Interviewer: The target is a bacterial Post-SET domain-containing protein, or possibly one domain of it. Its sequence is: MDSEVRFIYLEVFLVLYPSLFGSDPLFPSALDFEVRAKDETAGSGVFTFRSWQQGEVLARMSGHVIDEVRQHTLQISPDQHNFDPYFSGYFLHSCEPNISLDMNTMLVTALSDIPSHSWLYMDYAETEDYLFKSFPCGCATPSCRGWVYGRLQQPEAELSAEQAGYAGMLGDRS

The starting design is an 80-residue minibinder: VDDDDDEIRALLRENGEPYTDAQLDRMLKRFIKQYLRHQAEFLAFEGKSDAEIRRQTEKLRRFLDANLDDMFEEFKEMMN

In silico complex, binder last:
Amino acid sequence: MDSEVRFIYLEVFLVLYPSLFGSDPLFPSALDFEVRAKDETAGSGVFTFRSWQQGEVLARMSGHVIDEVRQHTLQISPDQHNFDPYFSGYFLHSCEPNISLDMNTMLVTALSDIPSHSWLYMDYAETEDYLFKSFPCGCATPSCRGWVYGRLQQPEAELSAEQAGYAGMLGDRS
Amino acid sequence: VDDDDDEIRALLRENGEPYTDAQLDRMLKRFIKQYLRHQAEFLAFEGKSDAEIRRQTEKLRRFLDANLDDMFEEFKEMMN
């Protein structure tokens, strides 16, 4: 700790990413976002305190680039994954998402007007070839696909009784 | 209740009224908790043991607690 303790400037303190990721005016601020528990079923998600207009850039993502799928990774390419246990690794899944991610620019963009005090939802199938764990979808939207799995995965056998409790597995992905 | 705190923050920002000291205190304490969690995550990624992570984050927590009044006044000035 002593060798790693630095002066803490308040504006650096409010950025969700550790200071060693550098500075970027688009990095998510704790004034705008919080990773918080949603409920025992969903686990944790990203909550936004402000409103966003459709098409507005919410933030630029950062994290640790690794070569494997883990909890809290988002795919950059087939063999590169962004491990982000600070922010984007906690995005919830919906089959009717309100954010879009561009994993080349690392930008998060509003797909629709997002009211203040909303949860942020992405569609995991738009970025991930393989999820760390596939699960039954709990988004309850009219377009719900029933299951959340990667683009190149097939659902595990859906005859298993264990799958009945997967509604809370959204938090495991993030 | 966290939902009450969030609603108060949004309302005050929209109306332009300054935050109360109680609101700022709850916000700052919440941000400190998140900051400590994110430092622990960074240390875990660097391969530190659980014991080392607890030692380092506890030392950081004590440092932040010792400077909390100064941080609060800076935060109040920034937010109001």

Where does it sit?

Designer: Its three helices meet a largely hydrophobic target surface that includes Leu10, Phe13, Phe83 and Tyr86, along with charged Glu34 and Arg36. All structures and binding outcomes here are computational estimates, and none has been measured.

Interviewer: Each variant is compared with the parent sequence, the best design so far. What do D6H, R37E, E46N and R55Q do together?

Designer: The variant is predicted to bind far worse. Binder Asp6 forms a salt bridge with target Arg36 and touches Phe49 and His117, while histidine keeps no stable contact. Binder Glu37 loses arginine's faint contacts, and positions 46 and 55 stay off the interface. The binder also moves, so the lost salt bridge is only one possible cause.

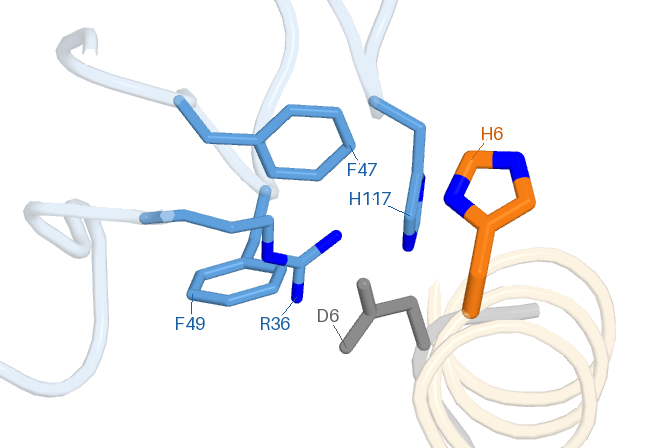
D6H near target Arg36, Phe49 and His117, with the old side chain gray, the new one orange and target residues blue. Dashes in these pictures mark polar contacts in a single prediction; the discussion ignores those that don't recur across predictions.

Interviewer: What about F31L, in helix 2?

Designer: Predicted binding is essentially unchanged, and the parent sequence stays. The smaller leucine keeps target Ala30 and Leu31 but no longer reaches Phe13 and Leu14. New contacts from binder Gln34 may compensate.

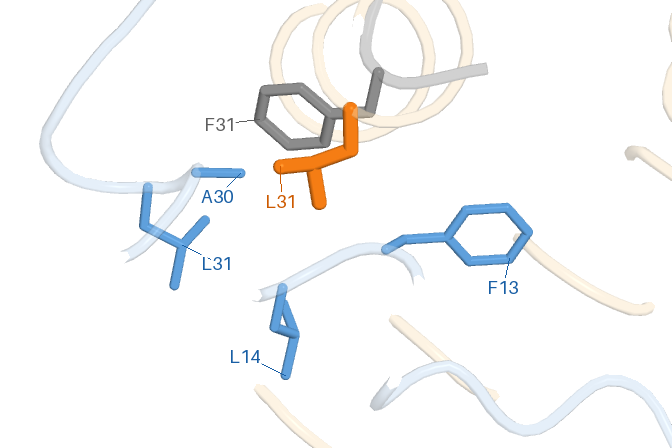
F31L beside target Phe13, Leu14, Ala30 and Leu31.

Interviewer: And R9W, F45H, Q56H and M71V?

Designer: The modelled interface deteriorates. Binder Phe45 lies against target His64, Ile66 and Phe83, whereas histidine hydrogen-bonds to His64 and leaves the other two. Binder positions 9 and 71 keep their partners, and 56 has none. Lost hydrophobic contact is a plausible cause, though it isn't isolated here.

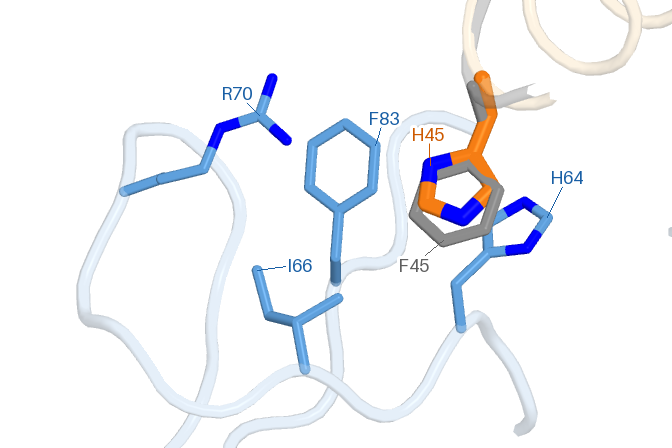
F45H with target His64, Ile66 and Phe83.

Interviewer: How does R30F fare?

Designer: It is predicted to bind more weakly. Binder Arg30 forms a salt bridge with target Glu34, which the uncharged ring only grazes. The binder repositions, and its His38 loses hold of target Leu16.

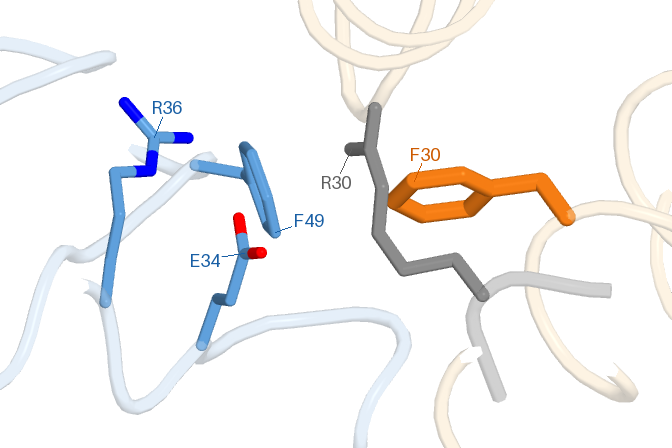
R30F near target Glu34, Arg36 and Phe49.

Interviewer: What happens with F42Y, F45L, L60Y and F63Q?

Designer: Predicted binding is much worse. Binder Tyr42 trades target Pro18 for Phe21, and binder Leu45 loses target Ile66. In helix 3, Gln63 and, faintly, Tyr60 reach target Arg6. Disturbing the two helix 2 phenylalanines may be costly, but these modest contact changes don't fully explain so large a drop.

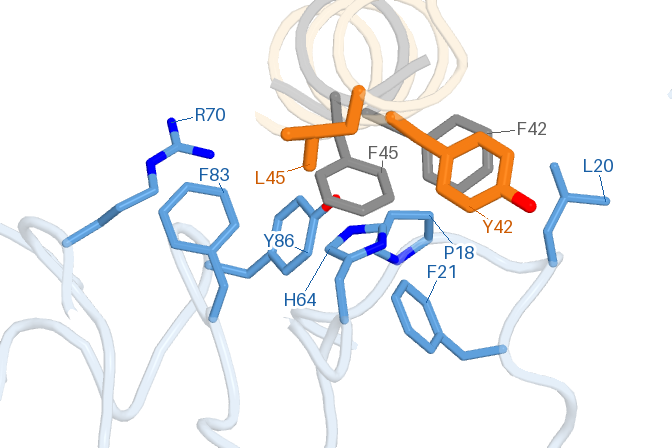
F42Y and F45L among target Pro18, Leu20, Phe21, His64 and Phe83.

Interviewer: And A10Q, H38R, E74Q and K76R?

Designer: This variant is predicted to bind more tightly and becomes the parent sequence. Binder His38 touches target Leu16 and Tyr86 and hydrogen-bonds to the Leu16 backbone. Arginine, longer and richer in hydrogen-bond donors, bonds instead to the backbone of target Val12, Val15 and Tyr17, and also lies against Tyr17 and Pro18. Binder Gln74 adds target Arg6, while binder Gln10 is marginal and Arg76 makes no lasting contact. Arg38 looks well suited to this loop, but the credit belongs to the set.

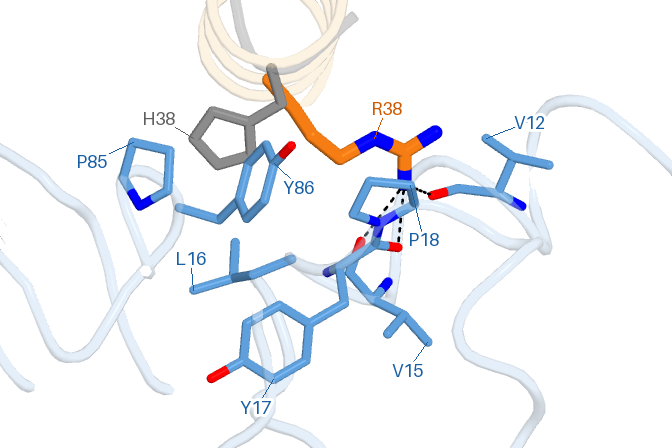
H38R beside target Val12, Val15, Leu16, Tyr17, Pro18 and Tyr86.

Interviewer: What does F75L do in helix 3?

Designer: The modelled interface improves, and the mutation is carried forward. Both side chains touch target Leu10, but binder Asn67, Met71 and Gln74 now engage target Ile8, while binder Arg38 gives up its bond to target Val12. The smaller side chain may let the helix settle closer.

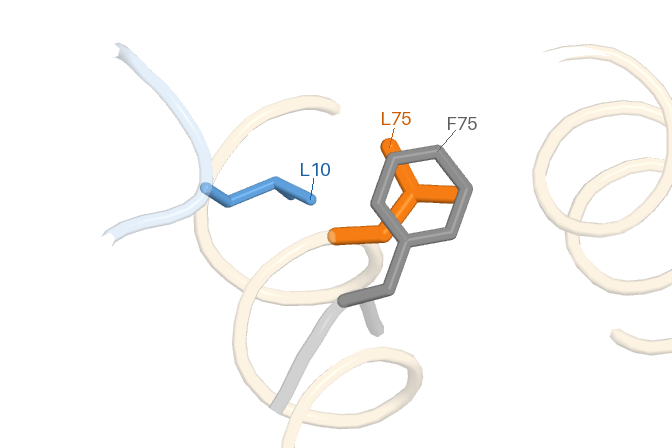
F75L next to target Leu10.

Interviewer: How about R30E, Y35L, F42N and F45N?

Designer: The variant is predicted to bind far worse, and it can't be placed reliably, so its contacts are unknown. In the parent sequence, the three aromatic rings cover target residues including Phe13, Leu20 and Phe83. Removing them probably sacrifices hydrophobic burial, and binder Glu30 could repel target Glu34.

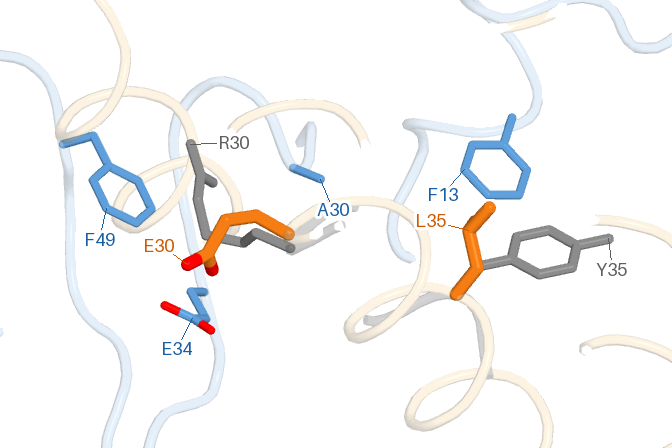
R30E and Y35L, laid onto the parent sequence's pose, near target Phe13, Ala30, Glu34 and Phe49.

Interviewer: And Q34K, F45Y, F63M and Q74V?

Designer: Predicted binding is much weaker, again with no trustworthy placement. In the parent sequence, binder Gln34 hydrogen-bonds to target Glu34 and Val35, and binder Gln74 to the backbone of target Ile8 and Leu10. Valine's side chain can't make such bonds. Binder Phe45 and Phe63 also touch the target, so any of the four mutations could contribute.

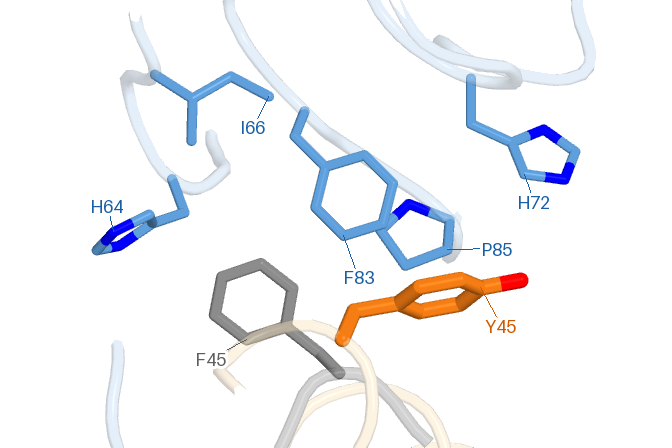
F45Y with target His64, Ile66, His72, Phe83 and Pro85.

Interviewer: What does R30F do in the current parent sequence?

Designer: Here too it is predicted to bind worse. Binder Arg30 now hydrogen-bonds to the backbone of target Ala30 and rests against Glu34 and Phe49. Phenylalanine only brushes Glu34, the binder moves, and its Gln34 and Arg37 lose contacts. Arginine's value therefore seems to go beyond a salt bridge.

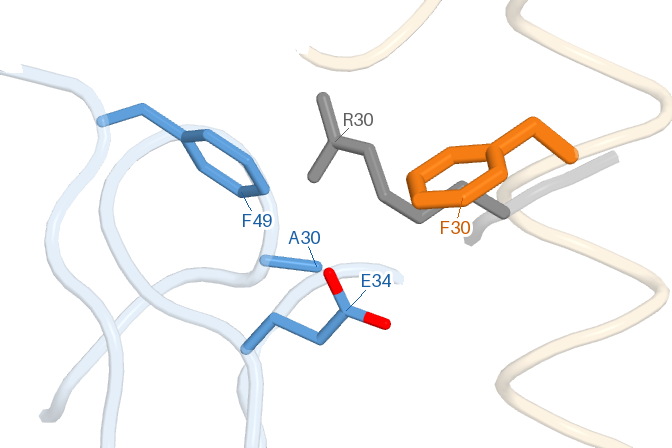
R30F near target Ala30, Glu34 and Phe49.

Interviewer: What about N15P, R37K, Q74M and L75F?

Designer: The modelled interface deteriorates. Binder Arg37 hydrogen-bonds to the backbone of target Pro85 and Tyr86, whereas lysine holds nothing despite its equal charge. Binder Met74 and Phe75 both leave target Leu10 as the binder shifts, with methionine reaching target Met1, Arg6 and Tyr9 instead. Binder Pro15 is off the interface but could disturb helix 1.

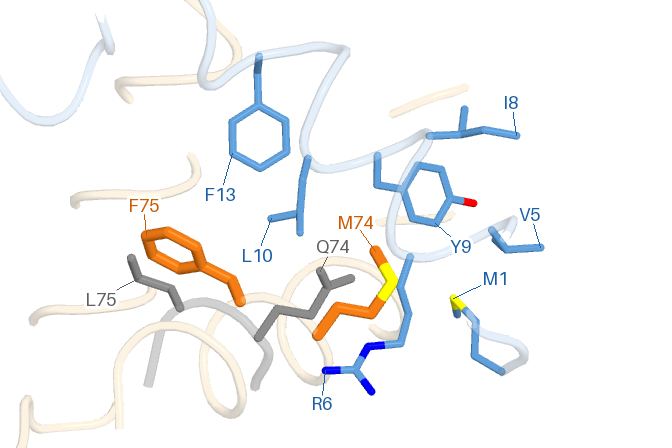
Q74M and L75F among target Met1, Arg6, Ile8, Tyr9, Leu10 and Phe13.

Interviewer: And R30Y, R38I, F45E and K59L?

Designer: That combination is predicted to bind more weakly. Binder Ile38 keeps arginine's nonpolar contacts but loses its backbone hydrogen bonds, and Tyr30 loses the bond to target Ala30. Binder Glu45 gains a salt bridge with target Arg70, apparently too little to compensate. Binder position 59 stays clear of the target.

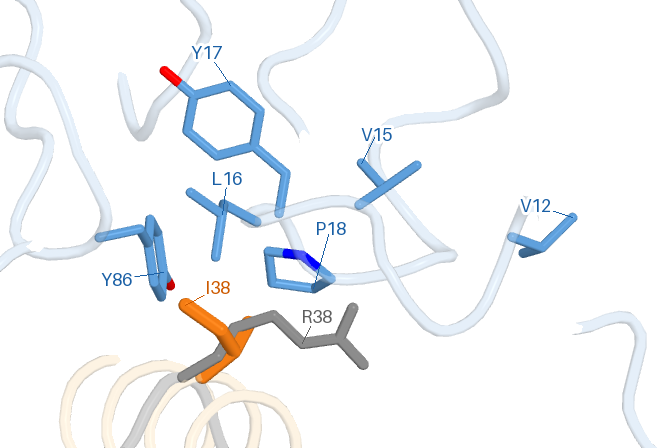
R38I beside target Val15, Leu16, Tyr17, Pro18 and Tyr86.

Interviewer: How do R37L, R38M, N67F and D70N fare?

Designer: The modelled interface deteriorates sharply, and the binder docks differently. Both arginines' backbone hydrogen bonds disappear: binder Leu37 loses contact, and Met38 lies against target Val35 and Tyr86. Binder Phe67 meets target Phe13 in place of Ile8, and binder Asn70 has no stable partner. The arginines may help fix the orientation.

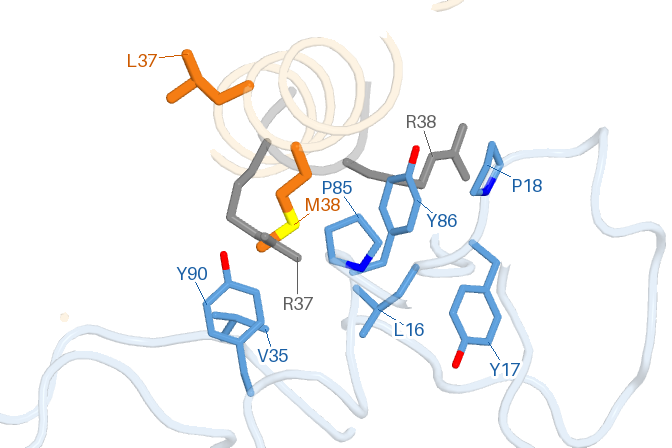
R38M and R37L near target Leu16, Tyr17, Val35, Pro85 and Tyr86.

Interviewer: What about E41I?

Designer: It is predicted to bind worse. Either side chain touches target Pro85 and Tyr86, so the local contacts don't explain it. Elsewhere, binder Arg30 and Gln34 lose backbone hydrogen bonds while Arg38 gains some.

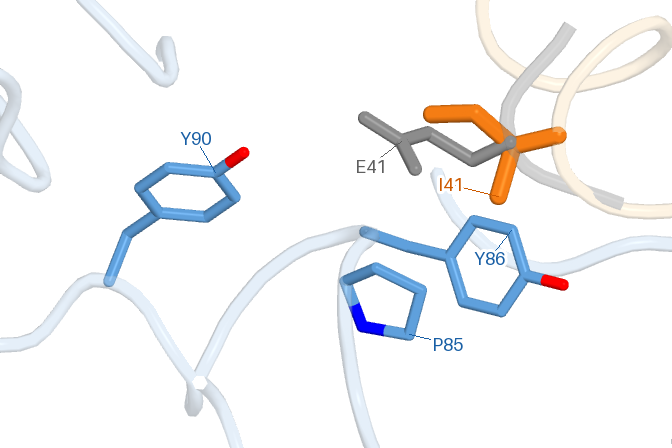
E41I with target Pro85, Tyr86 and Tyr90.

Interviewer: And F45H by itself?

Designer: Predicted binding weakens. Histidine keeps target His64 and Phe83 and adds a hydrogen bond to His64, but binder Arg30, Gln34 and Arg37 lose bonds to the target backbone. Burying a more polar ring may cost more than the new bond returns.

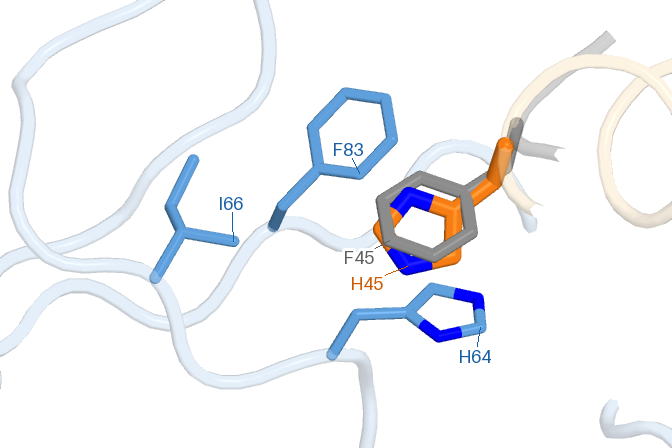
F45H beside target His64, Ile66 and Phe83.

Interviewer: Which design comes out best overall?

Designer: The one carrying A10Q, H38R, E74Q, F75L and K76R, which is predicted to bind far better than the start: VDDDDDEIRQLLRENGEPYTDAQLDRMLKRFIKQYLRRQAEFLAFEGKSDAEIRRQTEKLRRFLDANLDDMFEQLREMMN

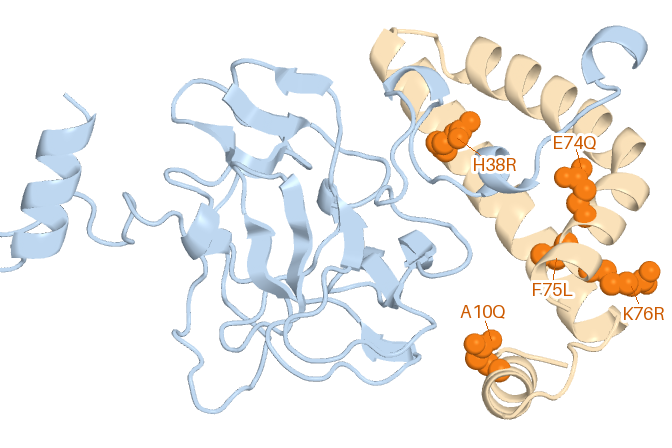
The whole final complex, with the target pale blue, the binder pale orange and side chains that differ from the start as orange spheres.

Interviewer: So what does this target want from a binder?

Designer: The predictions favor hydrophobic contact combined with hydrogen bonds to the target backbone. On binder helix 2, that means phenylalanine at 42 and 45, facing target Leu20, His64 and Phe83, while binder position 31 tolerates leucine. The binder's Arg30, Gln34, Arg37 and Arg38 supply the hydrogen bonds, and glutamate is preferred to isoleucine at 41. On helix 3, Gln74 and Leu75 suit the target stretch around Ile8 and Leu10.

Single mutations argue against phenylalanine at binder positions 30 and 75 and histidine at 45. The predictions also disfavor replacing binder Arg37, Arg38, Phe42 or Gln74, though that evidence comes only from combined mutations.